# A helical minibinder against an SMI1-KNR4 protein

The target, an SMI1-KNR4 cell-wall protein from Prosthecobacter: MNIENIKTRLGEFGEVEFSGSVSEQVITDAENEFGFTFPPEYREFLAQFGSGGVDSEEFIGLGGPDHLDIVKLTKRLRERSNSLPTHLLPLRGDGFGNYDCLDLNKPTTNGEFAIVIWNHEAGKNQSYEILAKSFGVWFESILNLIEKQNSDSS

The starting design, a 79-residue minibinder: MKTVKELLDEIKKVKASLPEEEKLKFTKDAKKALNKAEYYLGGNGEIDSDNPFSKEEYYEKKAAEVLEEFIKEHSEAFK

In silico complex, binder last:
């Protein structure tokens, strides 16, 4: 994941609002809540941006409002009757209760994990469609989606 | 008064019925309302000092109001 390229792309969107960089201690505290270390690319996203949004898309992280806080949101989703599996961490919601997630059962390369779709109504035995091999690839795919949505409005 | 769940179900049904070229724009507009509803359901936002409801009830009502406003603004799509 190339942070400088991402910052350049972000300058091309209409609304970009992030909570801002979070300290190493805030990241480590969140990792301790989960009992594992975040993948390097997601860790870098947190360190640079925290949590927030690009146009209509919001990204779960740290340092922002509670509904975008990965610790608080994961706890809420794990406490529901259609609970989030413990191997999934939510990154982006569709607004209908489904989430794009880091899948800790699907390591890839360089300490990264696949991003999958979790459907909150499909049950614990659902097939998890792979969206991307890493956070960085996934994040860029969401920026591409936003660009497509913006060009359709022109 | 409709619940958040009922309103979400209505929005989901309309999205599914739209032609593909209209679906992307509708989804983008809906997502802004859905984000604001999630903001309230997450327990964010100042509660009015004269609020007679519990915190949970207050935020549920605010989320529903946001979704109802979206539906009114897009009434043509909802028939």
């Amino acid at each position: 994941m190339n942070i400088e390229n991402i910052k350049t792309r972000l300058g091309e969107f209409g609304e970009v609002e992030f909570s801002g960089s979070v300290s190493e201690q805030v990241i480590t505290d969140a990792e301790n809540e989960f009992g594992f270390t975040f993948p390097p690319e997601y860790r870098e996203f947190l360190a640079q941006f925290g949590s927030g949004g690009v146009d209509s898309e919001e990204f779960i992280g740290l340092g922002g409002p509670d509904h975008l806080d990965i610790v608080k949101l994961t706890k809420r989703l794990r406490e529901r009757s259609n609970s989030l599996p413990t191997h999934l961490l939510p990154l982006r919601g569709d607004g209908f209760g489904n989430y794009d997630c880091l899948d800790l059962n699907k390591p890839t390369t360089n300490g990264e994990f696949a991003i999958v779709i979790w459907n909150h109504e499909a049950g614990k035995n659902q097939s998890y469609e792979i969206l991307a091999k890493s956070f960085g690839v996934w994040f860029e795919s969401i920026l591409n989606l936003i660009e497509k949505q913006n060009s359709d409005s022109s | 008064m409709k619940t958040v769940k009922e309103l979400l179900d209505e929005i989901k049904k309309v999205k599914a019925s739209l032609p593909e070229e209209e679906k992307l724009k509708f989804t983008k507009d809906a997502k802004k309302a859905l984000n604001k509803a999630e903001y309230y359901l997450g327990g964010n936002g100042e509660i009015d000092s004269d609020n007679p409801f519990s915190k949970e009830e207050y935020y549920e009502k605010k989320a529903a109001e946001v979704l109802e406003e979206f539906i009114k603004e897009h009434s043509e799509a909802f028939k």

The site on the target included loop residues Ser56, Pro65 to His67, Asp94 to Phe96 and Asn98, along with strand residues Glu57, Glu58, Gly93 and Tyr99. Helices contributed Arg76 and the stretch from Gln149 to Ser153. The binder laid its second helix across this surface, with its first helix beside target Phe96.

All structures and changes in binding described here were computed, not measured. Each variant was built on, and compared with, the best design up to that point, called the parent.

## Variant 1

Isoleucine was put in place of the binder's Leu24, a second-helix residue that rested against target Asp152.

The variant ranked higher and became the parent. Ile24 touched the same aspartate, so the contacts did not explain the gain, although the differently branched side chain may have fitted this edge better.

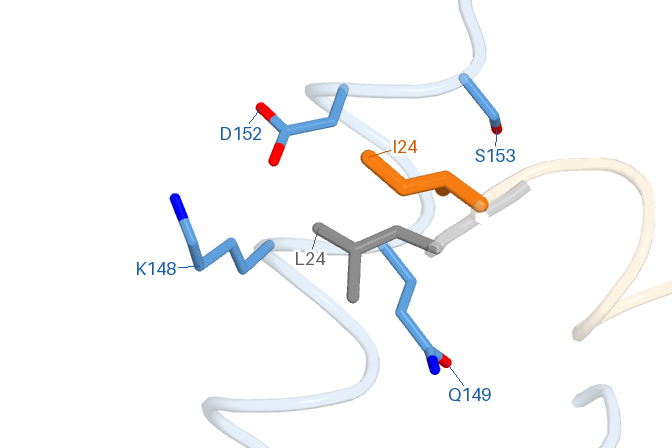
Isoleucine (orange) in place of binder Leu24 (gray), with target Lys148, Gln149, Asp152 and Ser153 (blue). In every panel, a dashed line is a polar contact in that particular model; the discussion ignores those that don't recur across predictions.

## Variant 2

Serines replaced Lys31 and Leu34, and lysine replaced Gly42, all in the binder's second helix. Lys31 had formed a salt bridge with target Glu57, hydrogen-bonded to the backbone of Ser56 and Gly93, and lain against Ser56 and Asp94. Leu34 had covered target Gly95 and Phe96, while Gly42 only grazed Asp66 and His67.

The predicted effect was strongly negative, and the parent was retained. No reliable binding pose emerged. Serine is probably too short to replace either the lysine's polar network or the leucine's nonpolar surface, but the substitutions were not separated.

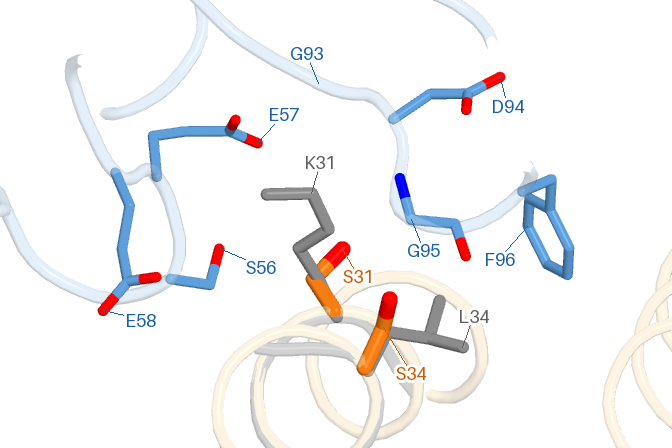
Serines in place of binder Lys31 and Leu34, laid onto the parent's pose, with target Ser56 to Glu58 and Gly93 to Phe96.

## Variant 3

This binder had isoleucine in place of Leu8, tyrosine in place of Lys31 and alanine in place of Lys32. Leu8, in the first helix, had leaned on target Phe96. Lys32 had touched target Ser56, beside the polar network of Lys31.

It ranked far lower and was dropped. The complex could not be modelled with confidence. Tyrosine offers no positive charge to target Glu57, a plausible cause, though the other substitutions may have contributed.

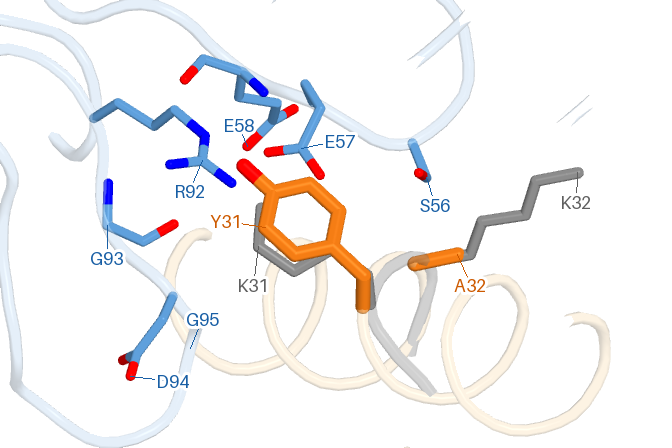
Tyrosine and alanine in place of binder Lys31 and Lys32, laid onto the parent's pose, with target Ser56 to Glu58 and Arg92 to Gly95.

## Variant 4

Isoleucine replaced the binder's Lys31, the partner of target Glu57, and valine replaced Leu34, which met target Gly95 and Phe96. Tryptophan replaced Tyr39, which lay against target Pro65 and His67.

Computed binding went down sharply, leaving the parent in place. The variant found no dependable orientation. Isoleucine's side chain cannot donate hydrogen bonds, and valine and tryptophan both altered the shape of the helix face, so several causes were possible.

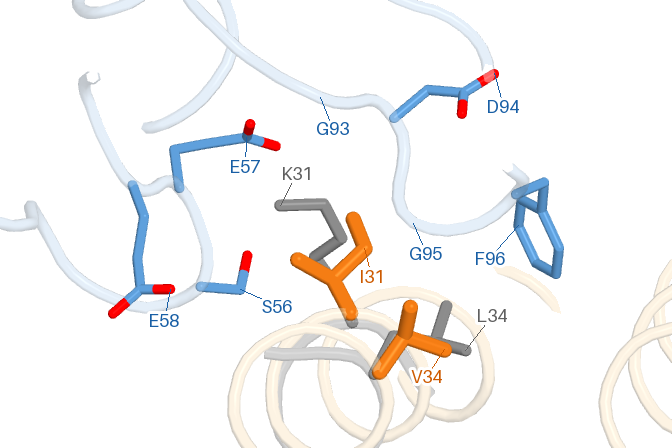
Isoleucine and valine in place of binder Lys31 and Leu34, with target Ser56 to Glu58 and Gly93 to Phe96.

## Variant 5

The only substitution was alanine in place of binder Leu8, which bordered the ring of target Phe96.

This was predicted to be highly deleterious and was not kept. With a methyl group at position 8, the binder's placement became uncertain. The position seemed to need a longer side chain, whether to reach the target loop or to support the binder's own helices.

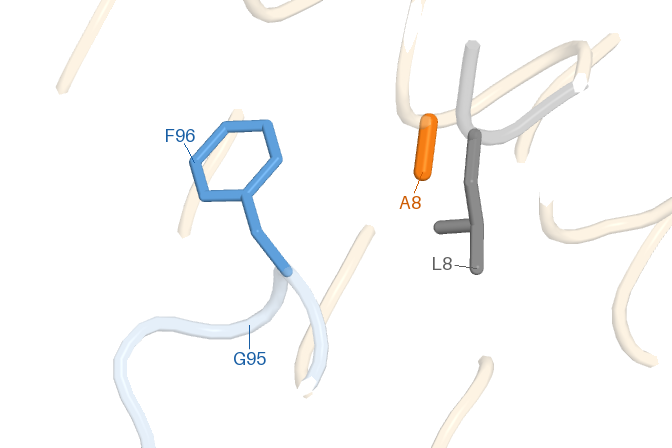
Alanine in place of binder Leu8, with target Gly95 and Phe96.

## Variant 6

Phenylalanine took the place of Leu41, a residue of the binder's second helix that brushed target Arg76.

The variant ranked lower, and Leu41 stayed. Phe41 made no lasting contact with the target. An aromatic ring can stack against arginine, but no such pairing appeared, and the extra bulk may have disturbed local packing.

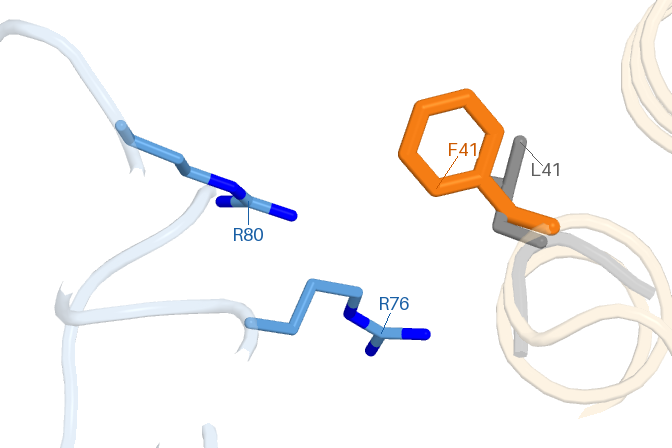
Phenylalanine in place of binder Leu41, with target Arg76 and Arg80.

## Variant 7

The binder received valine in place of Ile11, methionine in place of Glu38 and leucine in place of Gly42. Ile11 had contacted target Phe96, Glu38 had formed a salt bridge with target Arg76, and Gly42 had skimmed target Asp66 and His67.

Predicted binding went down steeply, and the parent stood. No convincing complex was obtained. The lost ion pair, reduced cover for target Phe96 or crowding at position 42 could each have been responsible.

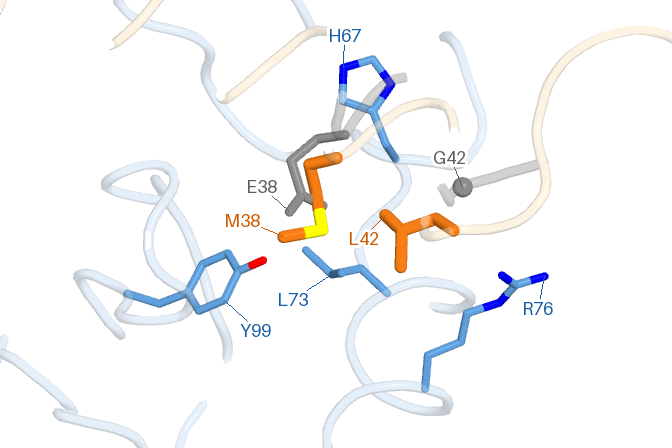
Methionine and leucine in place of binder Glu38 and Gly42, with target His67, Leu73, Arg76 and Tyr99.

## Variant 8

Lysine replaced the binder's Leu8, next to target Phe96, and tyrosine replaced Ala77, a third-helix residue with no regular target contact.

The predicted effect was positive, and both substitutions passed into the new parent. Lys8 hydrogen-bonded to the backbone of target Gly95, while Tyr77 stayed clear of the interface. Unlike alanine, lysine has a long aliphatic stem and a tip that can donate to a backbone carbonyl. That may explain the gain, but an indirect effect of Tyr77 was not excluded.

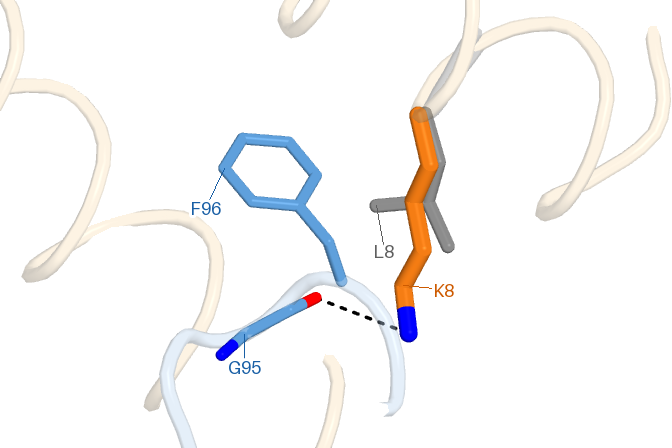
Lysine in place of binder Leu8, with target Gly95 and Phe96.

## Variant 9

Lysine was put in place of binder Asp9, leucine in place of Glu10 and arginine in place of Glu38. Of the original residues, only Glu38 had engaged the target, through its salt bridge with Arg76.

This combination ranked much lower and was discarded. Its pose was unresolved. Arg38 would bring a positive charge near target Arg76, suggesting repulsion. Both this variant and variant 7 lost the salt bridge, though neither tested that loss alone.

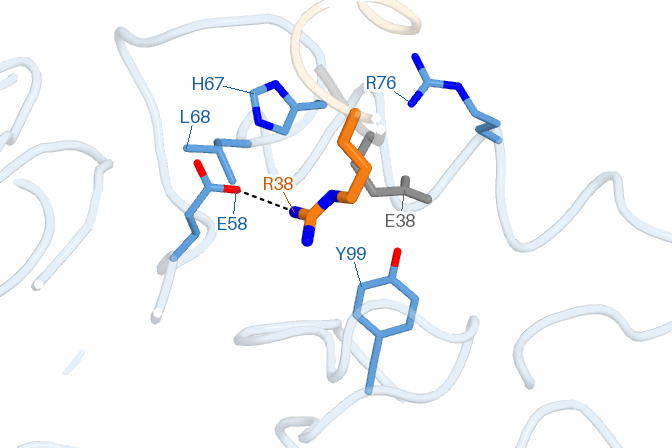
Arginine in place of binder Glu38, with target Glu58, His67, Leu68, Arg76 and Tyr99.

## Variant 10

Glutamine replaced Lys15, which lay in the binder's first helix at the fringe of target Phe96. Tyrosine replaced Phe53, in a binder loop outside the interface.

The pair was predicted to be neutral, so the parent was unchanged. Gln15 settled more closely against target Phe96, and Tyr53 remained uninvolved. The closer contact apparently added little.

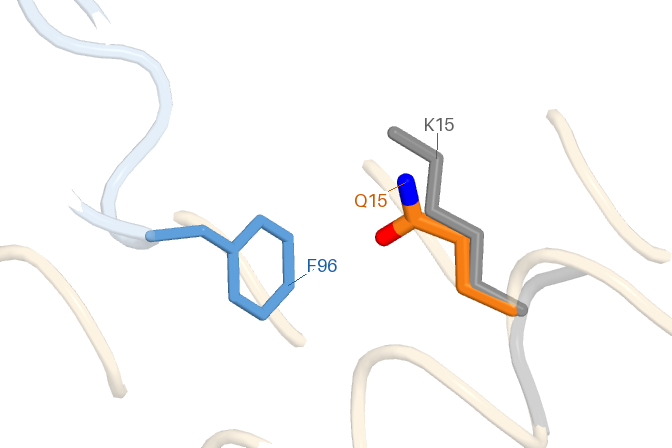
Glutamine in place of binder Lys15, with target Phe96.

## Variant 11

Glutamine in place of binder Lys15 was combined with alanine in place of Thr27 and methionine in place of Lys61. Lys15 had grazed target Phe96; Thr27, in the second helix, and Lys61, in the third, had no persistent target partners.

Computed binding went up, and all three were carried forward. Gln15 only skimmed target Phe96, and the other two stayed off the target, so the contacts gave no explanation. Alanine and methionine both suit helices and may have steadied the fold, but no single substitution could be credited.

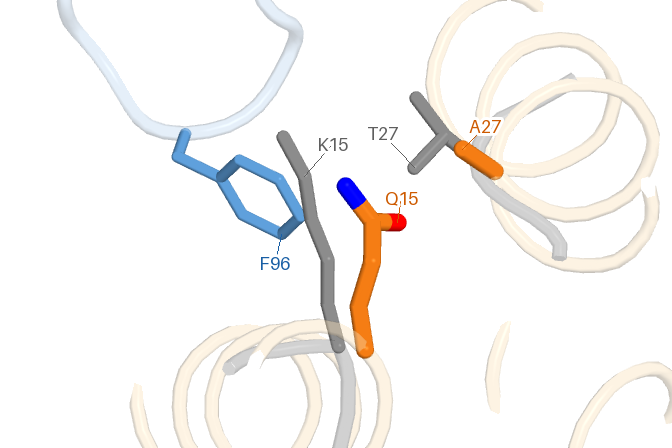
Glutamine and alanine in place of binder Lys15 and Thr27, with target Phe96.

## Variant 12

Glutamate replaced the binder's Asp29 in the second helix, tyrosine replaced Phe53, and glutamine replaced the terminal Lys79. None had held a contact with the target.

The variant ranked about level with the parent and was not adopted. The new side chains also stayed outside the interface, which probably accounted for the indifference.

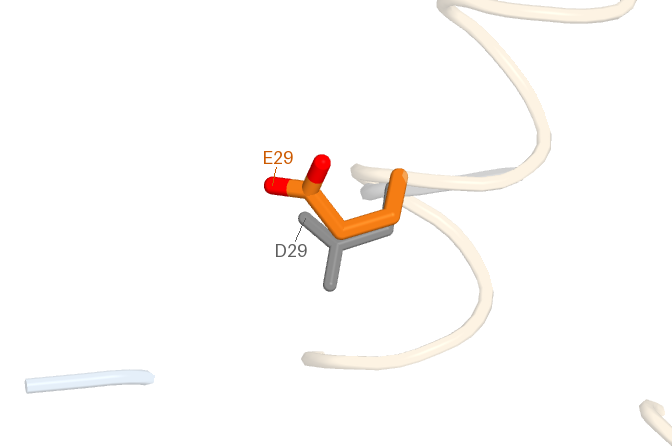
Glutamate in place of binder Asp29, with no target residue near enough to draw.

## Variant 13

This binder had isoleucine in place of Lys8, tyrosine in place of Gln15 and glutamine in place of Asn35. Lys8 had hydrogen-bonded to the backbone of target Gly95, and Gln15 had brushed Phe96. Asn35, in the second helix, had hydrogen-bonded to the backbone of target Ser56 and touched Glu58.

The predicted effect was severely negative, and none was kept. No trustworthy pose was found. Isoleucine could not preserve the bond to target Gly95, and glutamine's extra methylene may have misplaced the amide at position 35. Their shares, and that of Tyr15, remained unknown.

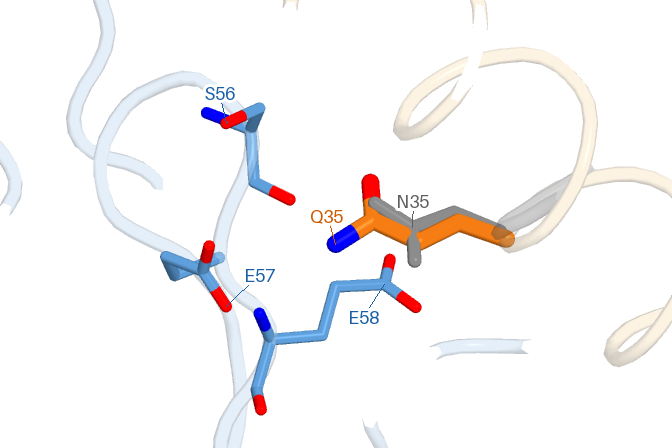
Glutamine in place of binder Asn35, laid onto the parent's pose, with target Ser56, Glu57 and Glu58.

## Variant 14

Lysine was put in place of Ser75, which sat in the binder's third helix, apart from the target.

Computed binding hardly moved, and the parent was kept. Lys75 found no partner either, so the added charge was probably too remote to matter.

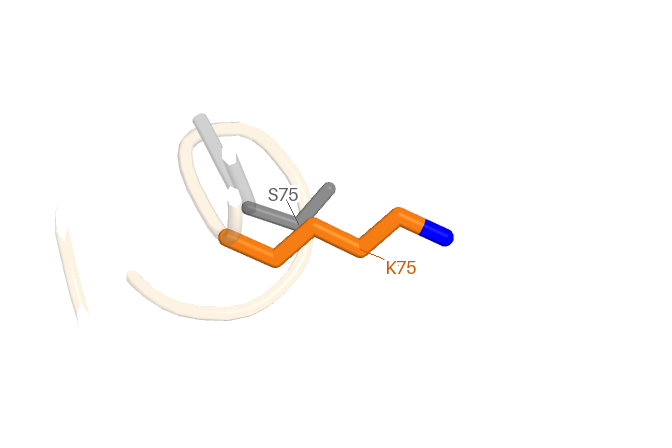
Lysine in place of binder Ser75, with no target residue near enough to draw.

## Variant 15

Glutamate replaced binder Asp29 and glutamine replaced Lys79, both outside the interface, this time with Phe53 left intact.

Predicted to be neutral, the pair was set aside. Neither new residue engaged the target. The similar result in variant 12 suggested that tyrosine at position 53 also made little difference.

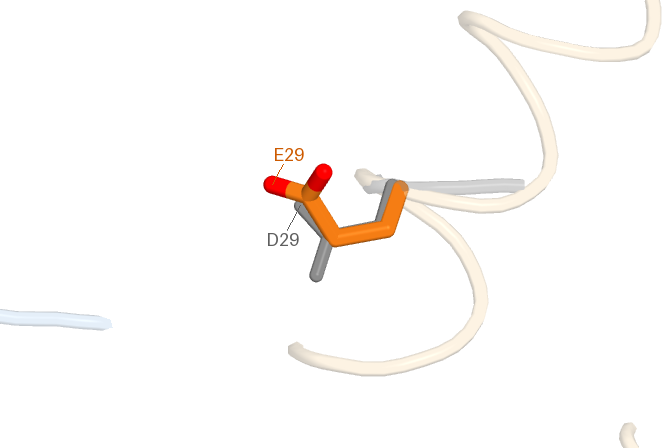
Glutamate in place of binder Asp29, shown without target residues because none lay close.

## Variant 16

Asparagine alone replaced binder Lys31, which paired with target Glu57 and hydrogen-bonded to the backbone of Ser56 and Gly93.

The variant ranked far below the parent and was rejected. It could not be placed reliably on the target. Asparagine can donate hydrogen bonds, but it is short and uncharged. Together with the serine, tyrosine and isoleucine variants, this isolated substitution suggested a need for both lysine's reach and its charge.

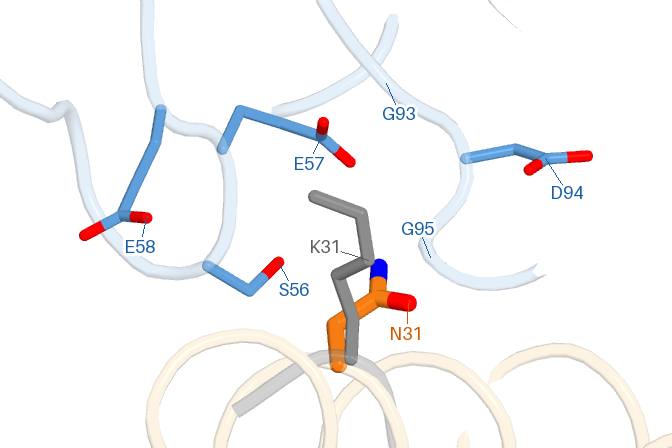
Asparagine in place of binder Lys31, laid onto the parent's pose, with target Ser56 to Glu58 and Gly93 to Gly95.

## The final design

The best design was variant 11: MKTVKELKDEIKKVQASLPEEEKIKFAKDAKKALNKAEYYLGGNGEIDSDNPFSKEEYYEMKAAEVLEEFIKEHSEYFK

It carried Lys8, Gln15, Ile24, Ala27, Met61 and Tyr77, and ranked far higher than the start. Its interface was predicted with confidence, with binder Ile24 now resting against target Gln149.

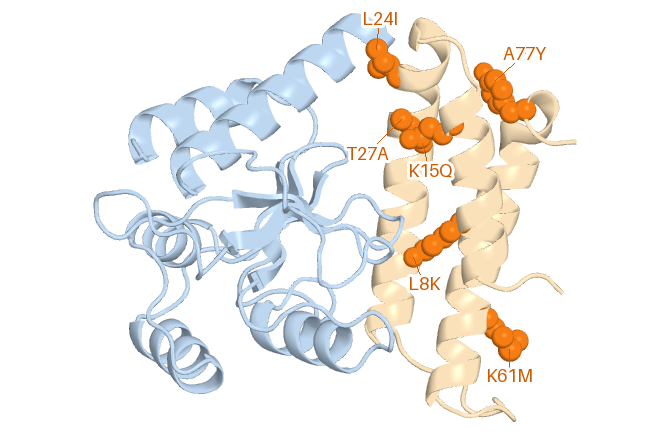
The final complex, with the target pale blue, the binder pale orange and the side chains that differ from the start as orange spheres.

## What the target wants from a binder

The predictions favored a long, positive side chain at binder position 31, where lysine joined target Glu57 to a pocket of backbone acceptors. Around target Gly95 and Phe96, the best design used aliphatic surface from Ile11 and Leu34, contact from Lys12, and a lysine at position 8 able to reach the backbone. Isoleucine was preferred to leucine at position 24.

The modelled interface also retained binder Asn35 at target Ser56, Tyr39 at His67, Lys28 at Asn150 and Asn44 at Asp66, though none was tested alone. An acidic residue at position 38, near target Arg76, appeared worth keeping, on evidence from combined substitutions only.

The predictions most clearly disfavored asparagine at position 31 and alanine at position 8, and to a lesser degree phenylalanine at position 41. Every variant that gave up Lys31, Leu34, Glu38 or Gly42 ranked far lower, whereas the changes tried at positions 29, 53, 75 and 79 made little predicted difference.